The target was an RNA methyltransferase from Bacteroidota, or possibly one domain of it.

Target sequence: MAYNENTVQRIRGFLQHTGMDFYEKEMFRGICFMVDDKMCCAAHIDKASGANYLLCRIGDEAYAGALEKDYVIPMEFTGKSMKGYVYVIEDGFRSAKDLAYWLQLCVDFNPFAKRSKRK

Starting minibinder: SRDERVRRLKEILAKKDIKDPADREAMRRFMELLDKHGNSIAAAFAALLEEYGSSEAVVEVKFLIEEALDILDQ

Co-folded model of the target and the binder:
């Protein structure tokens, strides 16, 4: 599965401009941007449509408001919502201003995000 | 049957080359939770989410399960 290199470059540029320390890691159908060893956001290709999505970890506080927007899709699996995660379809982050809006929400939440559990 | 479907799911998932140690451990735990929850994918994933939270590793496991299920449902 591929990822959208233009979206990756746009996210990278934003994070570099904000001066954040981050690294990139391959994820199935995407590139995940890790800040403080926690997922911040990802460039993701939707499996069913092949569409280019932005995967955003925005946390519970911003979650309900984000879902009111037409460009936003909840992340669900087996009938269970992964609260605090949303997909934004490309129309919702096409402009630099719109992308920055979503990425800033991710950056603002990241200090409160929990890290991956290790055994 | 559910048991046969899950057996085939496990075979597909076992072939994945998971490079990140946290992702690999989360997948290993998901497979254990399948056994504990009567091969219910929904119950096992819900338990994994509870144990690991909404972490990157659980998101990766979700994506890999979805791919494997699509392969099975061809």
């Amino acid at each position: 599965m591929a990822y959208n290199e233009n979206t990756v470059q746009r996210i990278r540029g934003f994070l570099q401009h904000t001066g954040m320390d981050f690294y990139e890691k391959e994820m199935f159908r995407g590139i995940c941007f890790m800040v403080d060893d926690k997922m911040c956001c990802a460039a993701h290709i939707d499996k069913a449509s092949g569409a280019n999505y932005l995967l955003c970890r925005i946390g519970d506080e911003a979650y309900a408001g984000a879902l009111e927007k037409d460009y936003v899709i909840p992340m669900e699996f087996t009938g269970k919502s992964m609260k605090g995660y949303v997909y934004v379809i490309e129309d919702g982050f096409r402009s630099a201003k719109d992308l920055a809006y979503w990425l800033q929400l991710c950056v603002d939440f990241n200090p409160f995000a929990k890290r991956s559990k290790r055994k | 049957s559910r048991d046969e479907r899950v057996r085939r799911l496990k075979e597909i998932l076992a072939k994945k080359d998971i490079k990140d140690p946290a992702d690999r451990e989360a997948m290993r735990r998901f497979m254990e939770l399948l056994d504990k929850h009567g091969n219910s994918i929904a119950a096992a994933f819900a338990a994994l989410l509870e144990e690991y939270g909404s972490s990157e590793a659980v998101v990766e496991v979700k994506f890999l399960i979805e791919e494997a299920l699509d392969i099975l449902d061809q």

All structures and binding effects here were predicted by computation, and none was measured.

## Variant 1: E56T and A57D

Replacing E56 and A57 in the binder's fourth helix was predicted to be damaging. E56 had formed a salt bridge with target K25 and lain against M27 and M39. The shorter threonine kept only M39, hydrogen bonding to its backbone, while D57 bonded to target S116, as the alanine backbone had. Lost reach at 56 may explain the result, though the replacements were not separated. The starting design remained the template, the best design so far.

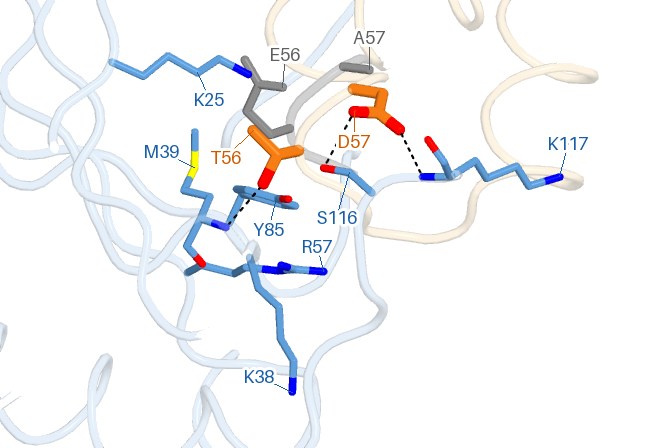
E56T and A57D near target K25, M39 and S116, with old side chains gray, new ones orange and target residues blue. Here and below, any dashes link polar atoms that lie close in one sampled model; the text goes by what most predictions agree on, which may be fewer bonds.

## Variant 2: P21Y and R28D

These replacements in the second helix left predicted binding about the same. Neither position had steady contact with the target before or after, which probably explains why such large chemical changes mattered so little. Neither was kept.

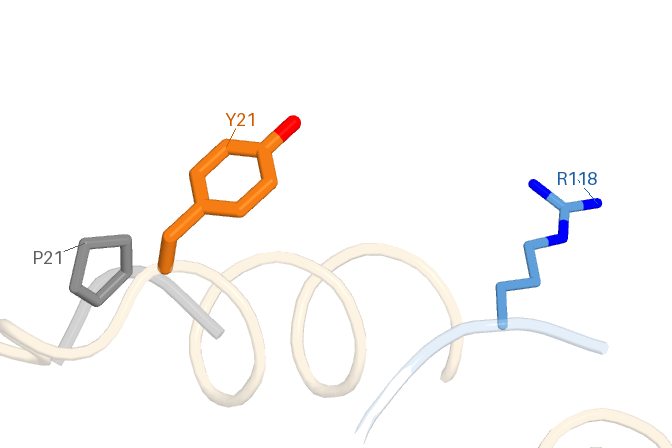
P21Y, shown with target R118.

## Variant 3: D23S and K62N

The pair D23S and K62N was predicted to be tolerated, without improving on the template. Serine gave up the salt bridge from binder D23 to target K25. In the fourth helix, asparagine at 62 stayed against target F77 and traded M75 for M82. Binder D20 also lost its bridge to K25, suggesting that these charge pairs were dispensable.

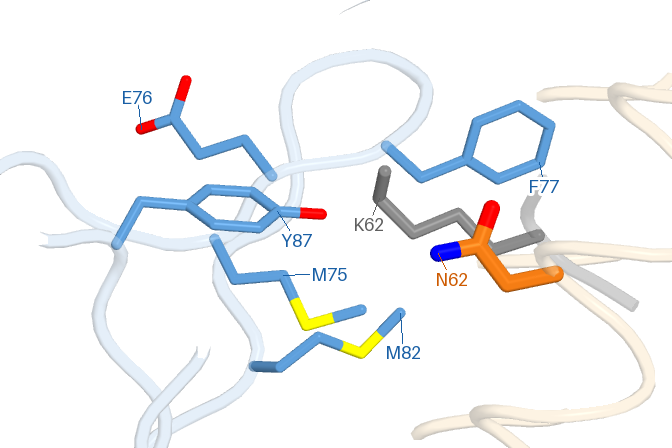
K62N beside target M75, F77 and M82.

## Variant 4: D23E and F63A

With D23E and F63A, the design was a poorer predicted binder. E23 preserved the salt bridge to target K25. Binder F63, in the fourth helix, had filled a largely hydrophobic pocket of target M27, F28, H44, L55, M75 and Y87, whereas alanine reached only F28. Emptying that pocket was the likelier cause, although F63A was not tried alone.

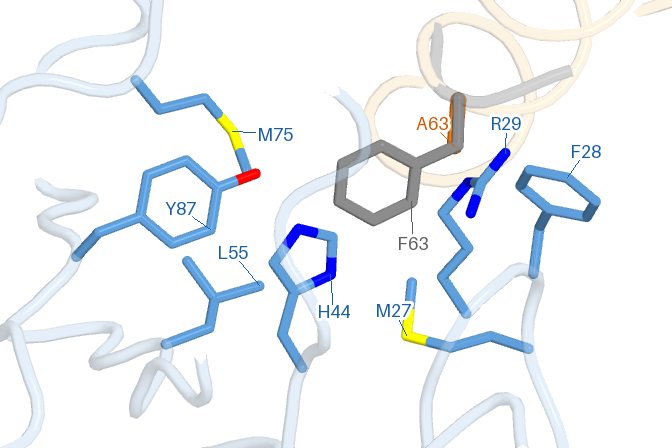
F63A among target M27, F28, H44, L55, M75 and Y87.

## Variant 5: D17N and A22D

Together, D17N and A22D were predicted to boost binding, and both entered the template. Binder loop position 17 had no steady target contact in either form. In the second helix, A22 had only grazed target S116, while aspartate settled against it.

Nearby, binder R29 met target R118, and binder E51 formed a backbone hydrogen bond with K119, although the bridge from binder D20 to target K25 disappeared. A closer hold on the target's lysine- and arginine-rich tail, which should suit an acidic neighbor, may account for the gain.

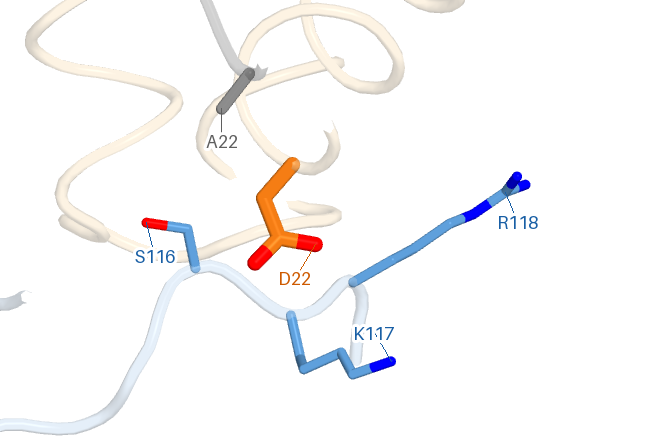
A22D next to target S116, K117 and R118.

## Variant 6: A26V and E56Q

The combination of A26V and E56Q was predicted to be advantageous and became the template. Position 26, in the second helix, made no steady target contact either way. Glutamine at 56 surrendered the salt bridge to target K25 but stayed against K38 and M39. It kept the hydrogen bond to the M39 backbone and added bonds to the D37 backbone and to R57.

An amide can both donate and accept hydrogen bonds, which may suit this site better than a carboxylate. A contribution from V26 within the binder could not be excluded.

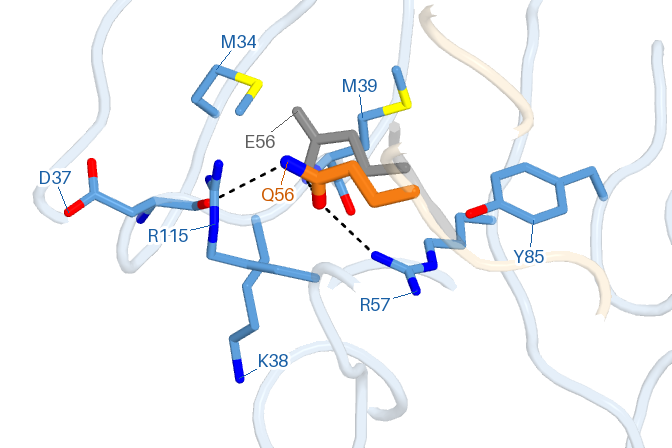
E56Q among target D37, K38, M39 and R57.

## Variant 7: K62R

On its own, K62R was predicted to diminish binding. Lysine had rested on target M75 and F77. Arginine touched F77 and M82 and hydrogen bonded to Y87 and the E76 backbone, but binder I41 and L69 lost F77, and binder L49 lost M82. The bulky charged group may have disturbed hydrophobic packing worth more than its new bonds. Lysine stayed.

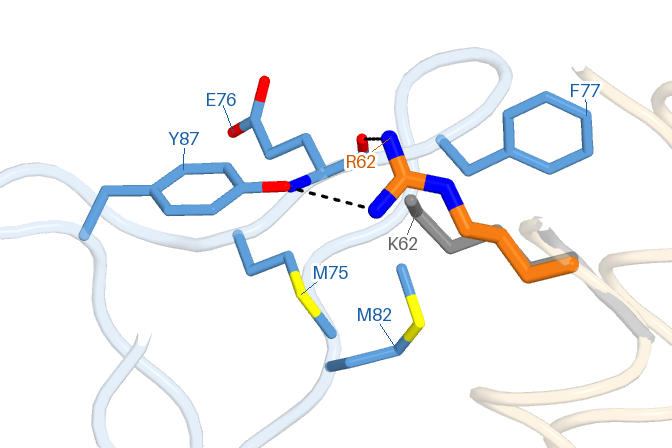
K62R with target M75, E76, F77, M82 and Y87.

## Variant 8: K15R

K15R made no appreciable difference to predicted binding and was not adopted. This first-helix position had no steady target contact with either side chain, and the replacement conserved its charge.

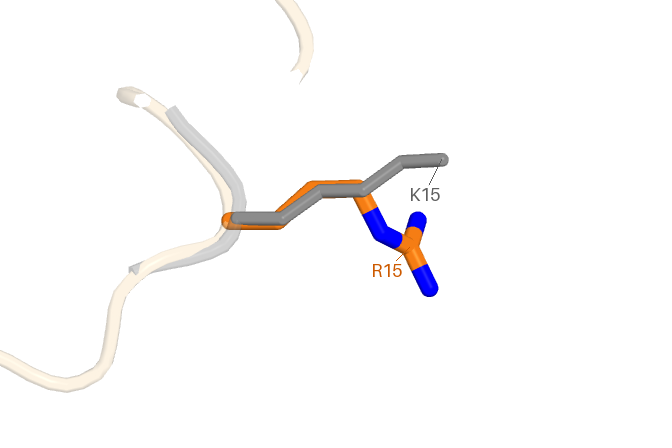
K15R, with no target residue close enough to be drawn.

## Variant 9: E67Q and D70M

Neutralizing the end of the fourth helix with E67Q and D70M gave a poorer predicted binder. Q67 retained contact with target F28. D70 had touched F28 and formed a salt bridge with target K47, while methionine merely leaned on K47. The pose shifted, and binder A46, L49 and S54 lost contacts with target K80 or M82. The acidic residues may therefore have helped position the binder, and both were retained.

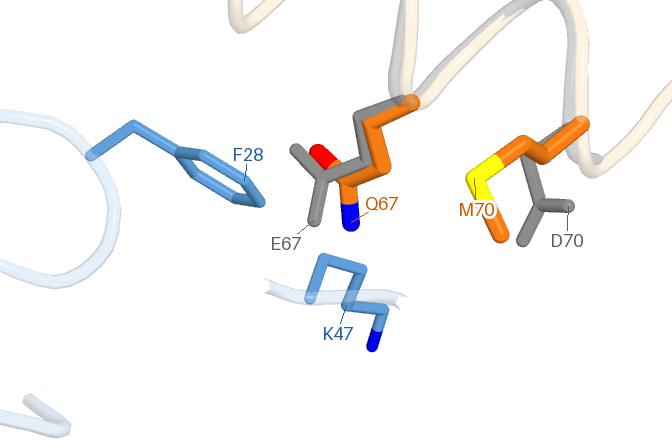
E67Q and D70M near target F28 and K47, with the old binder laid onto the new pose.

## Variant 10: M31I

The second-helix replacement M31I was predicted to be tolerated but brought no gain. Neither hydrophobic side chain engaged the target steadily, and contacts elsewhere changed little. The template kept methionine.

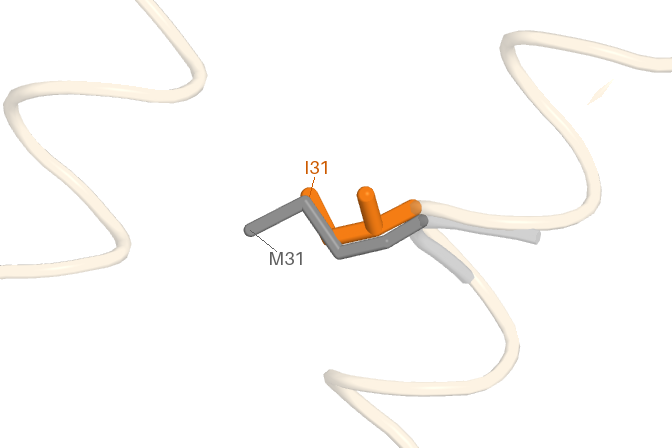
M31I, with no target residue near enough to show.

## Variant 11: K62I

K62I produced a better predicted binder and was carried forward. Isoleucine kept lysine's contacts with target M75 and F77 and added M82, while neighboring binder F63 gained target H44. As the only replacement, it accounted for the improvement. Given that asparagine had brought no gain in its pairing and arginine had been damaging, this patch of methionines and an aromatic ring seemed to prefer a compact, nonpolar partner.

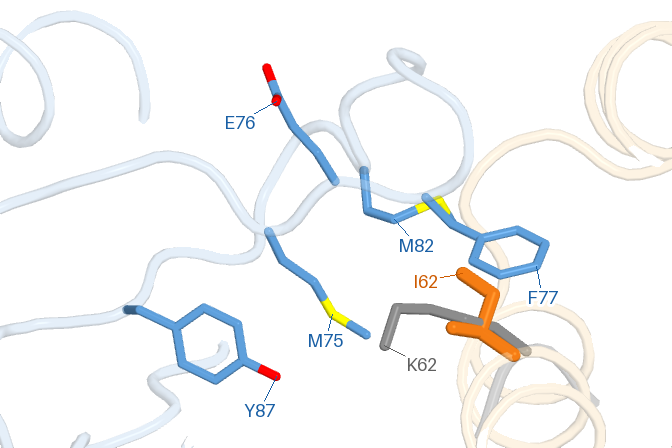
K62I against target M75, F77 and M82.

## Variant 12: Y52R and S55W

Introducing Y52R and S55W was predicted to be severely damaging. Y52, in the third helix, and S55, in the following loop, had both touched target K117. Arginine made no steady contact, and tryptophan lay against target K80, S81 and M82 instead. Binder D22 lost target S116, and binder I41 and F45 lost F77 and K80, respectively.

Positive charge near the basic tail, crowding by tryptophan, or both could have been responsible. The template was unchanged.

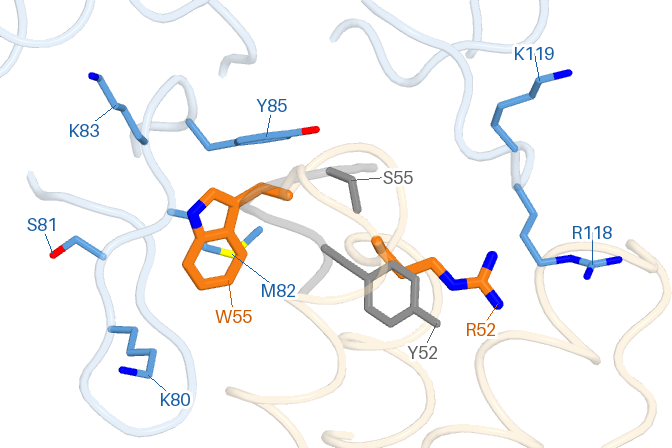
Y52R and S55W near target K80, S81, M82 and R118.

## Variant 13: Q56S and F63W

Predicted binding diminished with Q56S and F63W, so neither was kept. Serine still touched target M39 and bonded to S116, but lost glutamine's hydrogen bonds to R57 and the M39 backbone. Tryptophan occupied the pocket at 63, adding target R29, G30 and a hydrogen bond to Y87 while losing F28. Either the shortened side chain at 56 or the enlarged ring could have been costly.

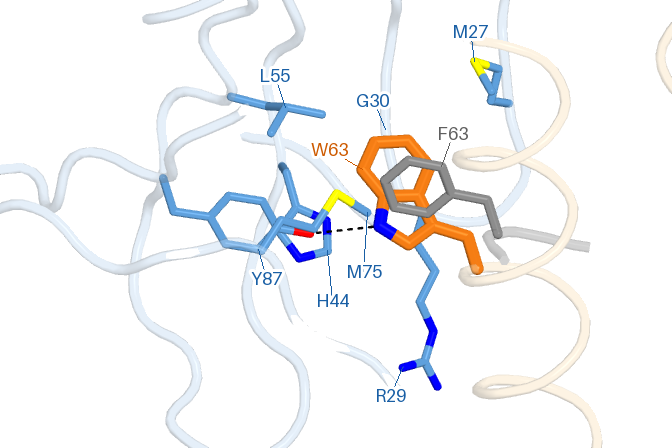
F63W among target M27, R29, G30, H44, L55, M75 and Y87.

## Variant 14: Q56E and F63R

The variant with Q56E and F63R was a far poorer predicted binder and was discarded. It could not be placed reliably on the target, so its contacts were unknown. Glutamate at 56 had been compatible with a defined interface in earlier templates. Suspicion thus fell mainly on arginine, which would bring a charge into the hydrophobic pocket around target M27, L55 and M75.

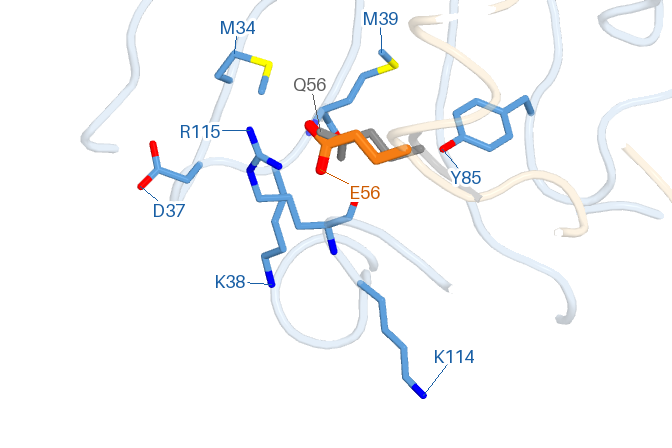
Q56E near target D37, K38 and M39, with the variant laid onto the earlier design's pose.

## Variant 15: E51D and E66L

E51D with E66L was predicted to be roughly neutral and was not taken forward. Position 51, in the third helix, only brushed the target's tail in either form. In the fourth helix, leucine touched target F28 and F77 just as glutamate had, so greater hydrophobicity found no new partner.

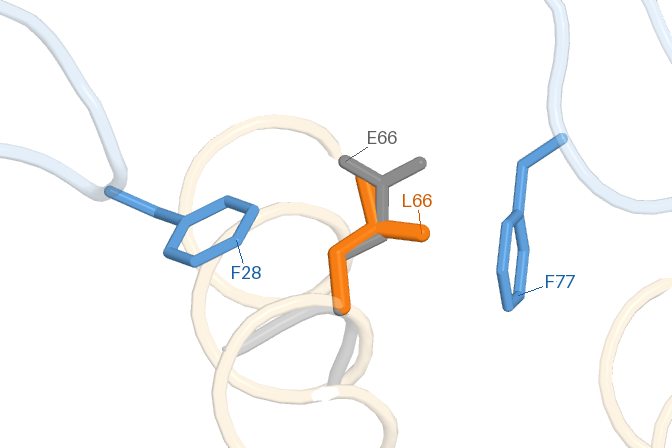
E66L alongside target F28 and F77.

## Variant 16: D22E and Q56R

Lengthening both side chains with D22E and Q56R was predicted to diminish binding. E22 lost aspartate's hydrogen bond to target S116 and scarcely reached that residue. R56 lay against target K25, C32, M34 and M39, forfeiting glutamine's bonds to R57 and the M39 backbone and placing its positive charge near K25. Lost bonds and repulsion were both plausible causes, and the template stood.

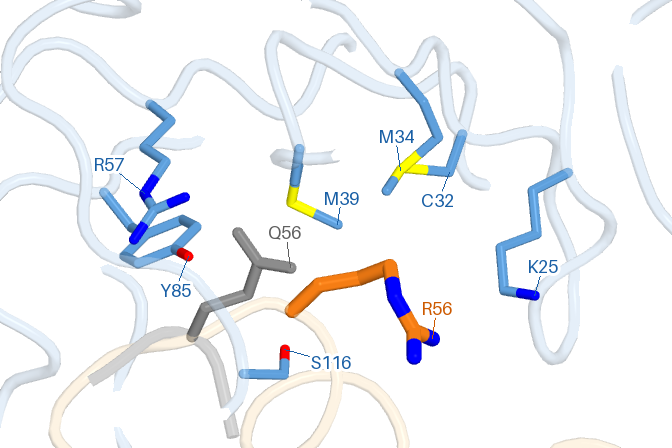
Q56R near target K25, C32, M34, M39 and R57.

## The resulting design

The best design was variant 11, carrying D17N, A22D, A26V, E56Q and K62I. It was a far better predicted binder than the starting design, with a confidently modelled interface.

Final sequence: SRDERVRRLKEILAKKNIKDPDDREVMRRFMELLDKHGNSIAAAFAALLEEYGSSQAVVEVIFLIEEALDILDQ

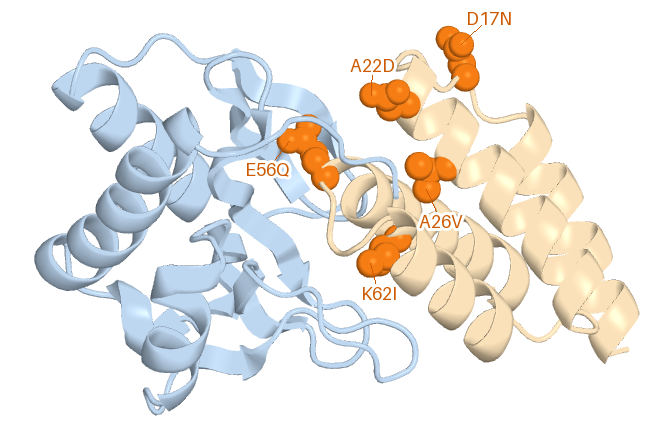
The whole final complex, with the target pale blue, the binder pale orange and side chains differing from the start as orange spheres.

## What the predictions favored

The predictions favored a hydrophobic face on the binder's fourth helix. F63 filled the pocket of target M27, F28, H44, L55 and M75, and every variant that replaced it was a poorer predicted binder, though each carried another replacement. The clearest single lesson was isoleucine at 62, against target M75, F77 and M82. Binder I41, F45, L49, V58, V59 and I65 extended this nonpolar surface but were never varied.

Around that core, the favored polar residues, each inferred from paired replacements, were glutamine at 56 for target R57 and the M39 backbone, aspartate at 22 for target S116, and an acid at 70 for target K47. The predictions argued against arginine at 62, against shrinking, enlarging or charging 63, against short or positive side chains at 56, and against combining a positive charge at 52 with bulk at 55.